Client: The target is a tetratricopeptide repeat protein from Streptomyces lunaelactis: MCEQRLGKEDGTTVLATGNLAGSLFGLGEYRTALTLYQDMHRRRRRASGENSLVTLHAEANIAITLHKLGDYEEARAINADLLPRFERAAGKDHSGTTLTRSRLVMNLRALGRDEEADEVHGGIPRF

The starting nanobody is: EVQLVESGGGVVQPGGSLRLSCVASRITVSDRSMAWYRQTPGNQRDWLATILSSGATYYADSVKGRFTVSRDNAKNTVYLQMNSLRPEDTALYYCRDLNYDYWGQGTLVTVSS

Predicted starting complex, target first:
């Protein structure tokens, strides 16, 4: 696996960055993974626009990583913004949408905001 | 070593405005997620706003619509524009590089009549 500078090369560099970010995340190297995920998000947003599914997924990886780092309010704010954007881009039943809803619930529970978490979950348990 | 230096704090009347600056050295702010926090005595730091490397911005509910985070890449500086200030906004304000968990020393904002 070759080391490359982030954010300045072609699509091959973006794919290699994504694979490295996922491996680092899996190893618990969250701050390094965060840097790579933010580079990917910047590139995807510039190339495909802010509301394309690839951009939304890249932004979701930032929020997931922030949650792992204990930055729950930052993660919550990103997921709260992502949820309606996923709904508009892919619909309520798309996996990106349902995962984002679950992650927003997790952010709110980590913050002790259980009433808000219940409202996001649907206000009524739907299991 | 990375340094983040906040400035622009001061005393302002309720309803007033201030713009805080965070000048960074040895990092490029446009490559980072940069955030603003504040702290009152005896309390933990509260998150206020984040600007991602992409330029996307996010805000705490308590400041949404009143505060705006932005950056000037040429000056390697992140800003917090604070409008409609209230006495409860009185705090020490910090800039943070979320990618590497670097913090500035803070700049004091006092809102009093």
């Amino acid at each position: 696996m070759c080391e490359q500078r982030l954010g300045k090369e072609d699509g091959t560099t973006v794919l290699a960055t994504g694979n490295l970010a996922g491996s680092l995340f899996g190893l618990g190297e969250y701050r390094t993974a965060l840097t790579l995920y933010q580079d990917m998000h910047r590139r995807r947003r510039r190339a495909s626009g802010e509301n394309s599914l690839v951009t939304l997924h890249a932004e979701a990886n930032i929020a997931i990583t922030l949650h792992k780092l204990g930055d729950y309010e930052e993660a919550r704010a990103i997921n709260a913004d992502l949820l309606p954007r996923f709904e508009r881009a892919a619909g309520k039943d798309h996996s990106g949408t349902t995962l984002t809803r679950s992650r927003l619930v997790m952010n709110l529970r980590a913050l002790g905001r259980d009433e808000e978490a219940d409202e996001v979950h649907g206000g009524i348990p739907r299991f | 070593e990375v340094q983040l230096v906040e400035s622009g704090g001061g005393v302002v009347q309720p309803g007033g405005s201030l713009r805080l600056s965070c000048v960074a050295s040895r990092i490029t702010v446009s490559d980072r997620s940069m955030a603003w926090y504040r702290q009152t005595p005896g309390n933990q730091r509260d998150w206020l706003a984040t600007i991602l490397s992409s330029g996307a911005t996010y805000y705490a509910d308590s400041v949404k619509g009143r505060f705006t985070v932005s950056r000037d890449n040429a000056k390697n500086t992140v800003y917090l524009q604070m409008n409609s200030l209230r006495p409860e906004d009185t705090a020490l304000y910090y800039c943070r590089d979320l990618n590497y968990d670097y913090w500035g020393q803070g700049t004091l904002v006092t809102v009093s009549s």

Consultant: Every structure and binding outcome discussed here is computed, not measured.

Client: How does the nanobody fare with L98I+D101Y in CDR3?

Consultant: It ranks far worse. In the parent sequence, L98's backbone hydrogen-bonds to target R31, while D101 packs against that arginine and forms a salt bridge with it. The variant has no reliable pose. Losing the charge pair may be responsible, but neither change is isolated.

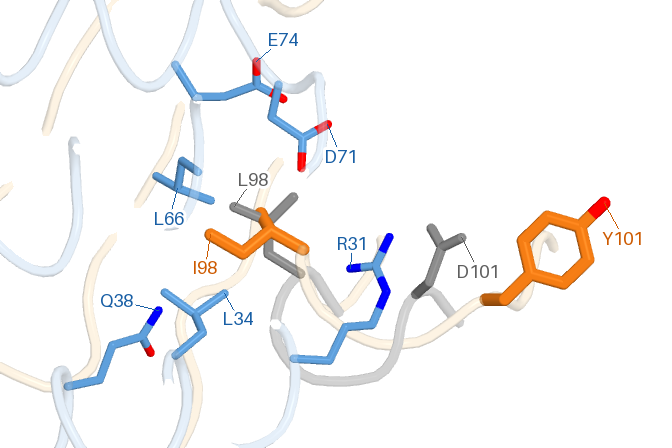
L98I+D101Y overlaid on the parent pose, with old side chains gray, new ones orange and target residues, including R31 and E74, blue. Here and below, any dashes link polar atoms that lie close in one sampled model; only those that persist from model to model count as bonds in the text.

Client: What about S54R+Y58L in CDR2?

Consultant: This design ranks far lower. Binder S54 hydrogen-bonds to target H41 and, through its backbone, R45. Binder Y58 hydrogen-bonds to target E59 and lies against A77, I78 and D81. Arginine adds bulk and leucine lacks the hydroxyl, so either could hurt; their new contacts are uncertain.

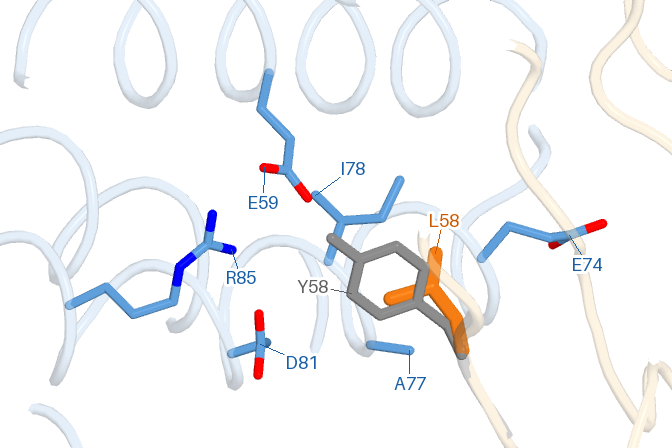
Y58L overlaid on the parent pose near target E59, A77, I78 and D81.

Client: And S33D+Y100W?

Consultant: It underperforms badly in silico. S33 in CDR1 hydrogen-bonds to target Q38 through both backbone and side chain, whereas Y100 in CDR3 only grazes target R31 and T35. No dependable pose emerges, perhaps because aspartate disrupts those bonds or tryptophan is too large.

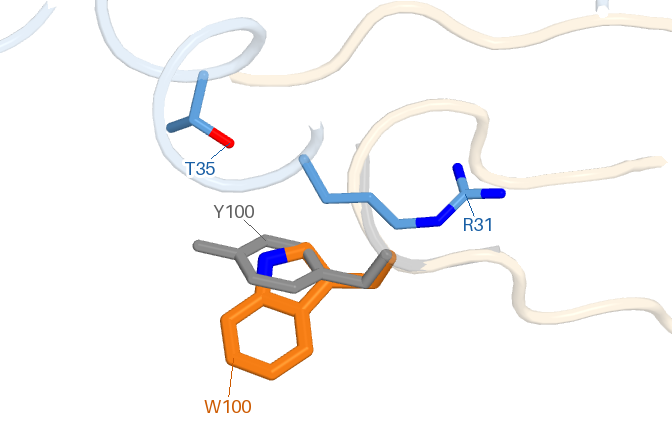
Y100W overlaid on the parent pose beside target R31 and T35.

Client: What does S54Q do alone?

Consultant: It is predicted to be severely damaging, leaving the nanobody's placement unresolved. The original serine nestles against target H41 and R42. Glutamine can also hydrogen-bond, so its extra length is the likelier problem.

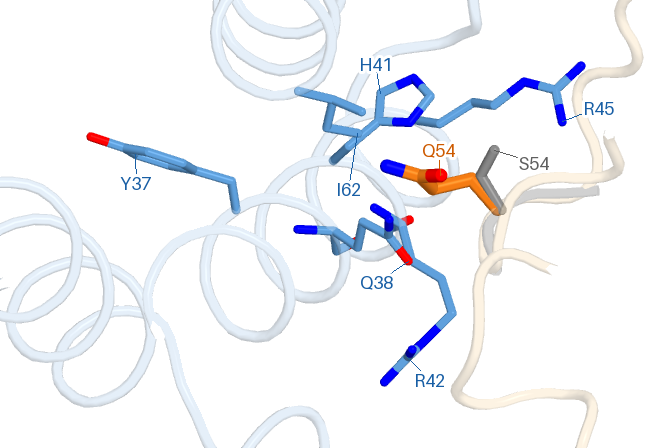
S54Q overlaid on the parent pose near target H41, R42 and R45.

Client: How about S30D+R32N in CDR1?

Consultant: This ranks better and becomes the parent sequence. Before and after, position 30 only brushes target R42, and position 32 target Q38. Elsewhere, binder T50 gains a hydrogen bond to target E74, and binder L98 now packs against it. A more negative loop might suit the nearby target arginines, but the changed residues' contacts don't explain the gain.

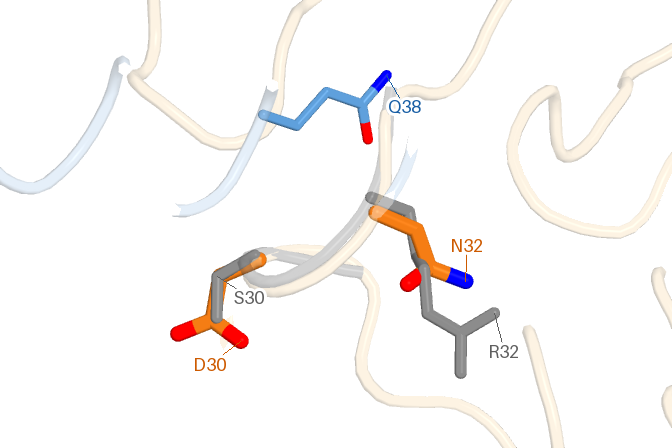
S30D+R32N with target Q38.

Client: What happens with Y59I+N99H?

Consultant: The design ranks lower. In CDR3, histidine rests against target T35 and Q38, where asparagine makes hydrogen bonds. In CDR2, position 59 loses its faint contact with target A77. Binder R96 also loses its salt bridge to target E74, although binder T50 gains packing there and binder D61 pairs with target R76. Either change could be responsible.

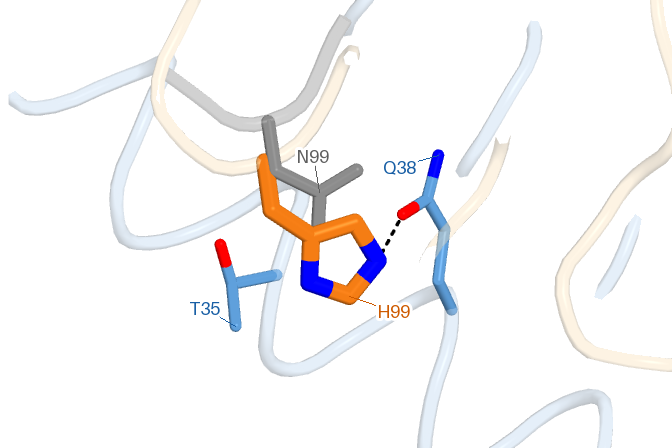
N99H beside target T35 and Q38.

Client: And A35G+Y58L?

Consultant: It ranks worse. Leucine still meets target A77 and I78 but lacks tyrosine's contacts with E59 and D81, while glycine in CDR1 gives up a light touch on target E74. Binder T50's bond to target E74 and binder L52's packing against target I62 also vanish. Tyrosine's reach and hydroxyl probably matter, though A35G may contribute.

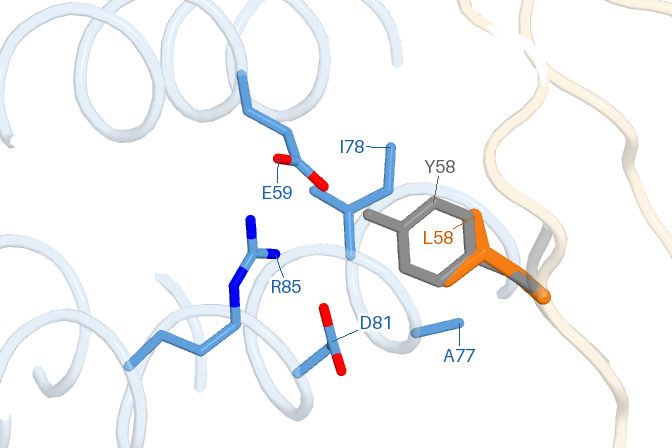
Y58L with target E59, A77, I78 and D81.

Client: What about S54R by itself?

Consultant: It ranks far lower, with no trustworthy pose to replace serine's bonds to target H41 and R45. As with glutamine, crowding seems likely, and a positive charge near target R42 and R45 could add repulsion.

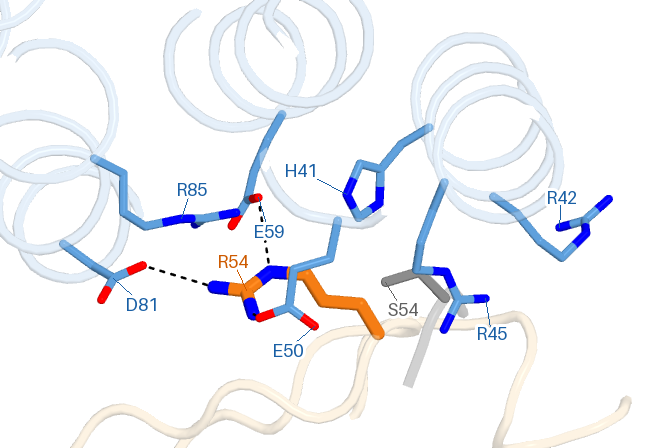
S54R among target H41, R42, R45 and E59.

Client: How does S33A+D101P do?

Consultant: The pair is predicted to be highly damaging. Alanine removes the hydroxyl that bonds to target Q38, and proline removes the charge paired with target R31 while constraining the CDR3 backbone. Both are plausible causes, but the variant cannot be placed reliably.

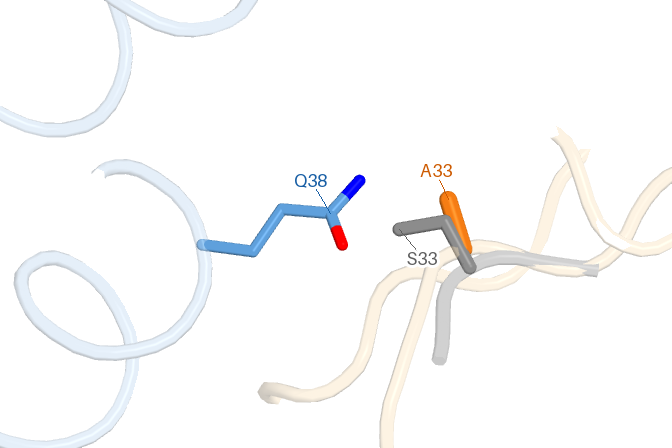
S33A overlaid on the parent pose beside target Q38.

Client: And Y58L+Y59W?

Consultant: That ranks far worse, and its binding mode is unclear. Y58's hydroxyl, which bonds to target E59, is removed again, now with a larger neighbour where binder Y59 merely skims target A77. Every design containing Y58L underperforms, though always alongside another change.

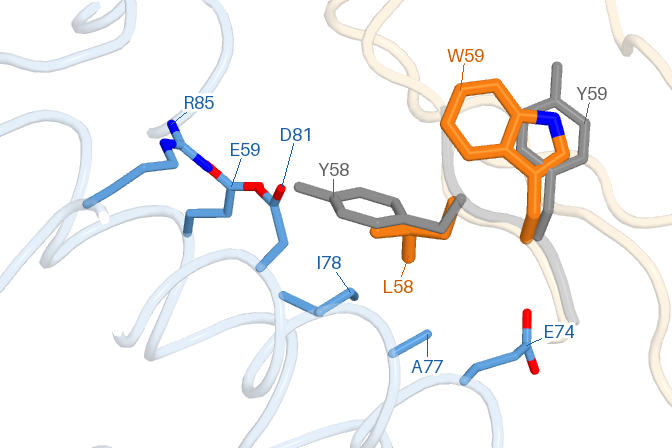
Y58L+Y59W overlaid on the parent pose near target E59, A77 and D81.

Client: What does N99Q do?

Consultant: It is predicted to be tolerated, ranking about level, so the parent sequence stays. Glutamine trades the hydrogen bonds to target T35 and Q38 for packing against T35, and binder D61 gains a salt bridge to target R113. Those hydrogen bonds seem dispensable.

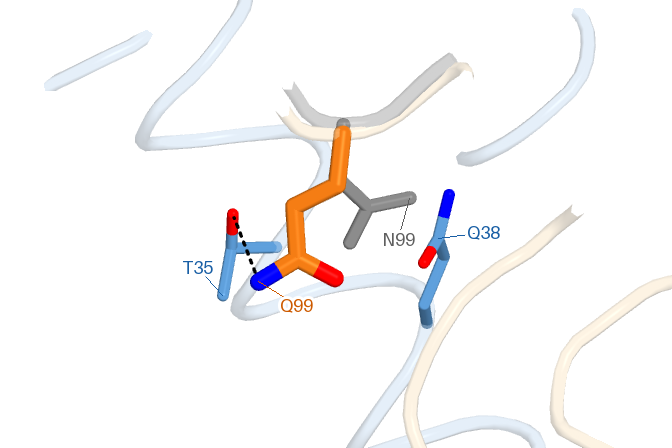
N99Q beside target T35 and Q38.

Client: How about R96G+L98V in CDR3?

Consultant: It underperforms heavily in silico and yields no convincing pose. Binder R96 forms salt bridges with target D71 and E74, despite sitting near the positive target R31, and glycine cannot replace them. Valine may also disturb L98's packing against target E74 or its backbone bond to R31.

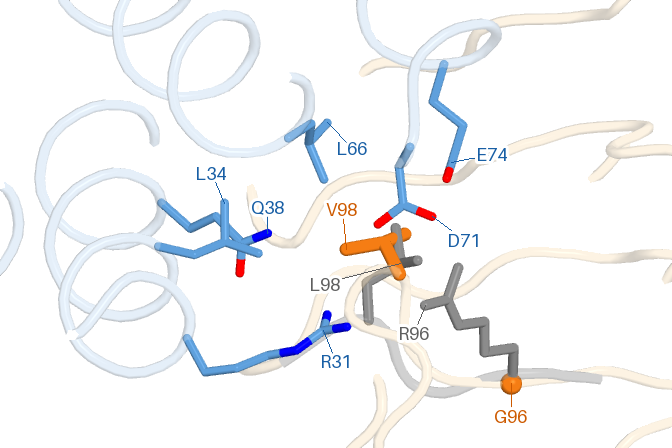
R96G+L98V overlaid on the parent pose near target R31, D71 and E74.

Client: And D30S+Y100G?

Consultant: This outperforms the parent sequence in silico and replaces it. Restoring serine ends position 30's slight contact with target R42. Binder Y100 has no stable contact by now, and glycine just brushes target R31. Binder T50 and L98 lose their added contacts with target E74. The contacts don't account for the improvement; glycine may let CDR3 settle more easily.

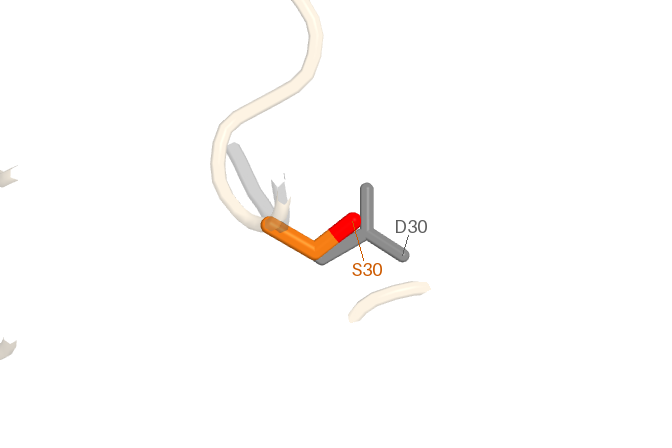
D30S, with no target residue close enough to draw.

Client: What happens with S54W+R96N?

Consultant: It ranks far lower, without a credible pose. Tryptophan puts a large ring where serine fits against target H41, R42 and R45, and neutral asparagine cannot keep the salt bridges to target D71 and E74. Either might suffice.

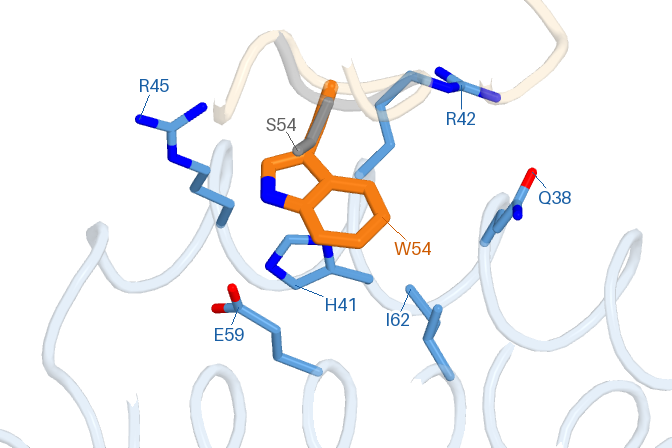
S54W overlaid on the parent pose near target H41, R42 and R45.

Client: What about N99G?

Consultant: It is predicted to be advantageous and is carried forward. The hydrogen bonds to target T35 and Q38 give way to glancing contacts with R31, L34, T35 and Q38. As N99Q suggests, those bonds appear to add little, and another glycine may relieve strain in the loop.

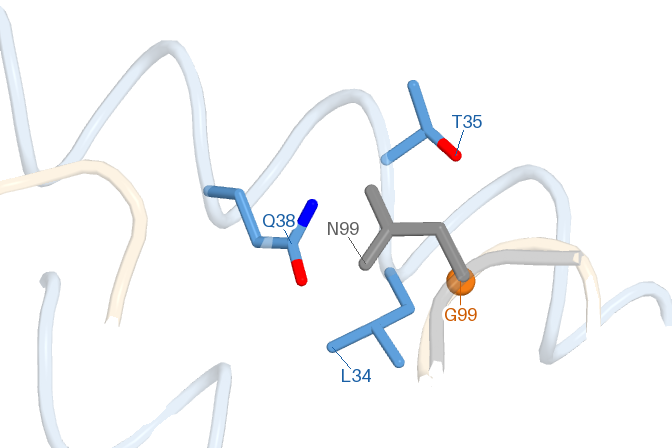
N99G with target L34, T35 and Q38.

Client: And L52G in CDR2?

Consultant: This design ranks far worse. Leucine sits against target E59 and I62, whereas glycine makes no lasting contact, and binder S33 loses its backbone bond to target Q38. The leucine probably both fills space and steadies neighbouring contacts.

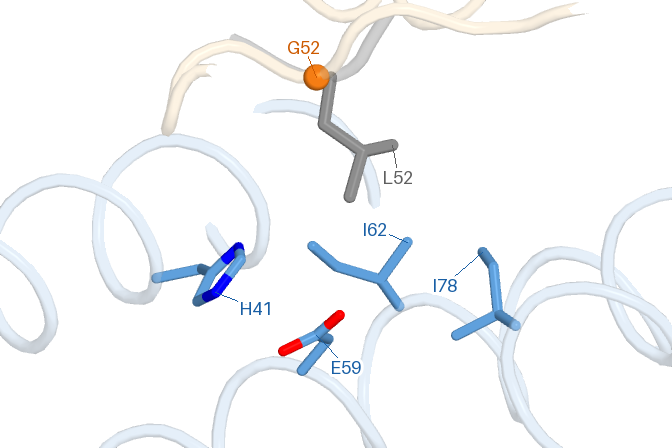
L52G with target H41, E59, I62 and I78.

Client: Which design is best overall?

Consultant: The one carrying R32N+N99G+Y100G, which ranks far higher than the start and has a confidently predicted interface: EVQLVESGGGVVQPGGSLRLSCVASRITVSDNSMAWYRQTPGNQRDWLATILSSGATYYADSVKGRFTVSRDNAKNTVYLQMNSLRPEDTALYYCRDLGGDYWGQGTLVTVSS

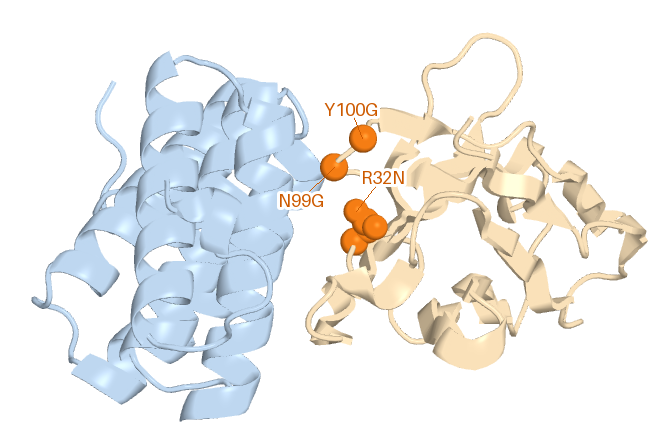
The whole final complex, with the target pale blue, the binder pale orange and side chains differing from the start as orange spheres.

Client: What does this target want from a binder?

Consultant: In CDR2, the predictions favor a small serine at 54 against target H41 and R45, and a hydrophobic leucine at 52 against target E59 and I62. Single changes support both. Paired changes suggest keeping tyrosine at 58 for target E59 and the A77 to D81 surface, serine at 33 for target Q38, a positive residue at 96 for target D71 and E74, and a negative one at 101 for target R31. Framework Y37 and W47 also meet the target around E74, and binder S53 bonds to target Q38's backbone, though these three are untested.

The predictions disfavor bulk at 54, stripping the side chain from 52 and, less certainly, neutralizing the CDR3 charges. Between those charges they favor glycine at 99 and possibly 100, even at the cost of hydrogen bonds.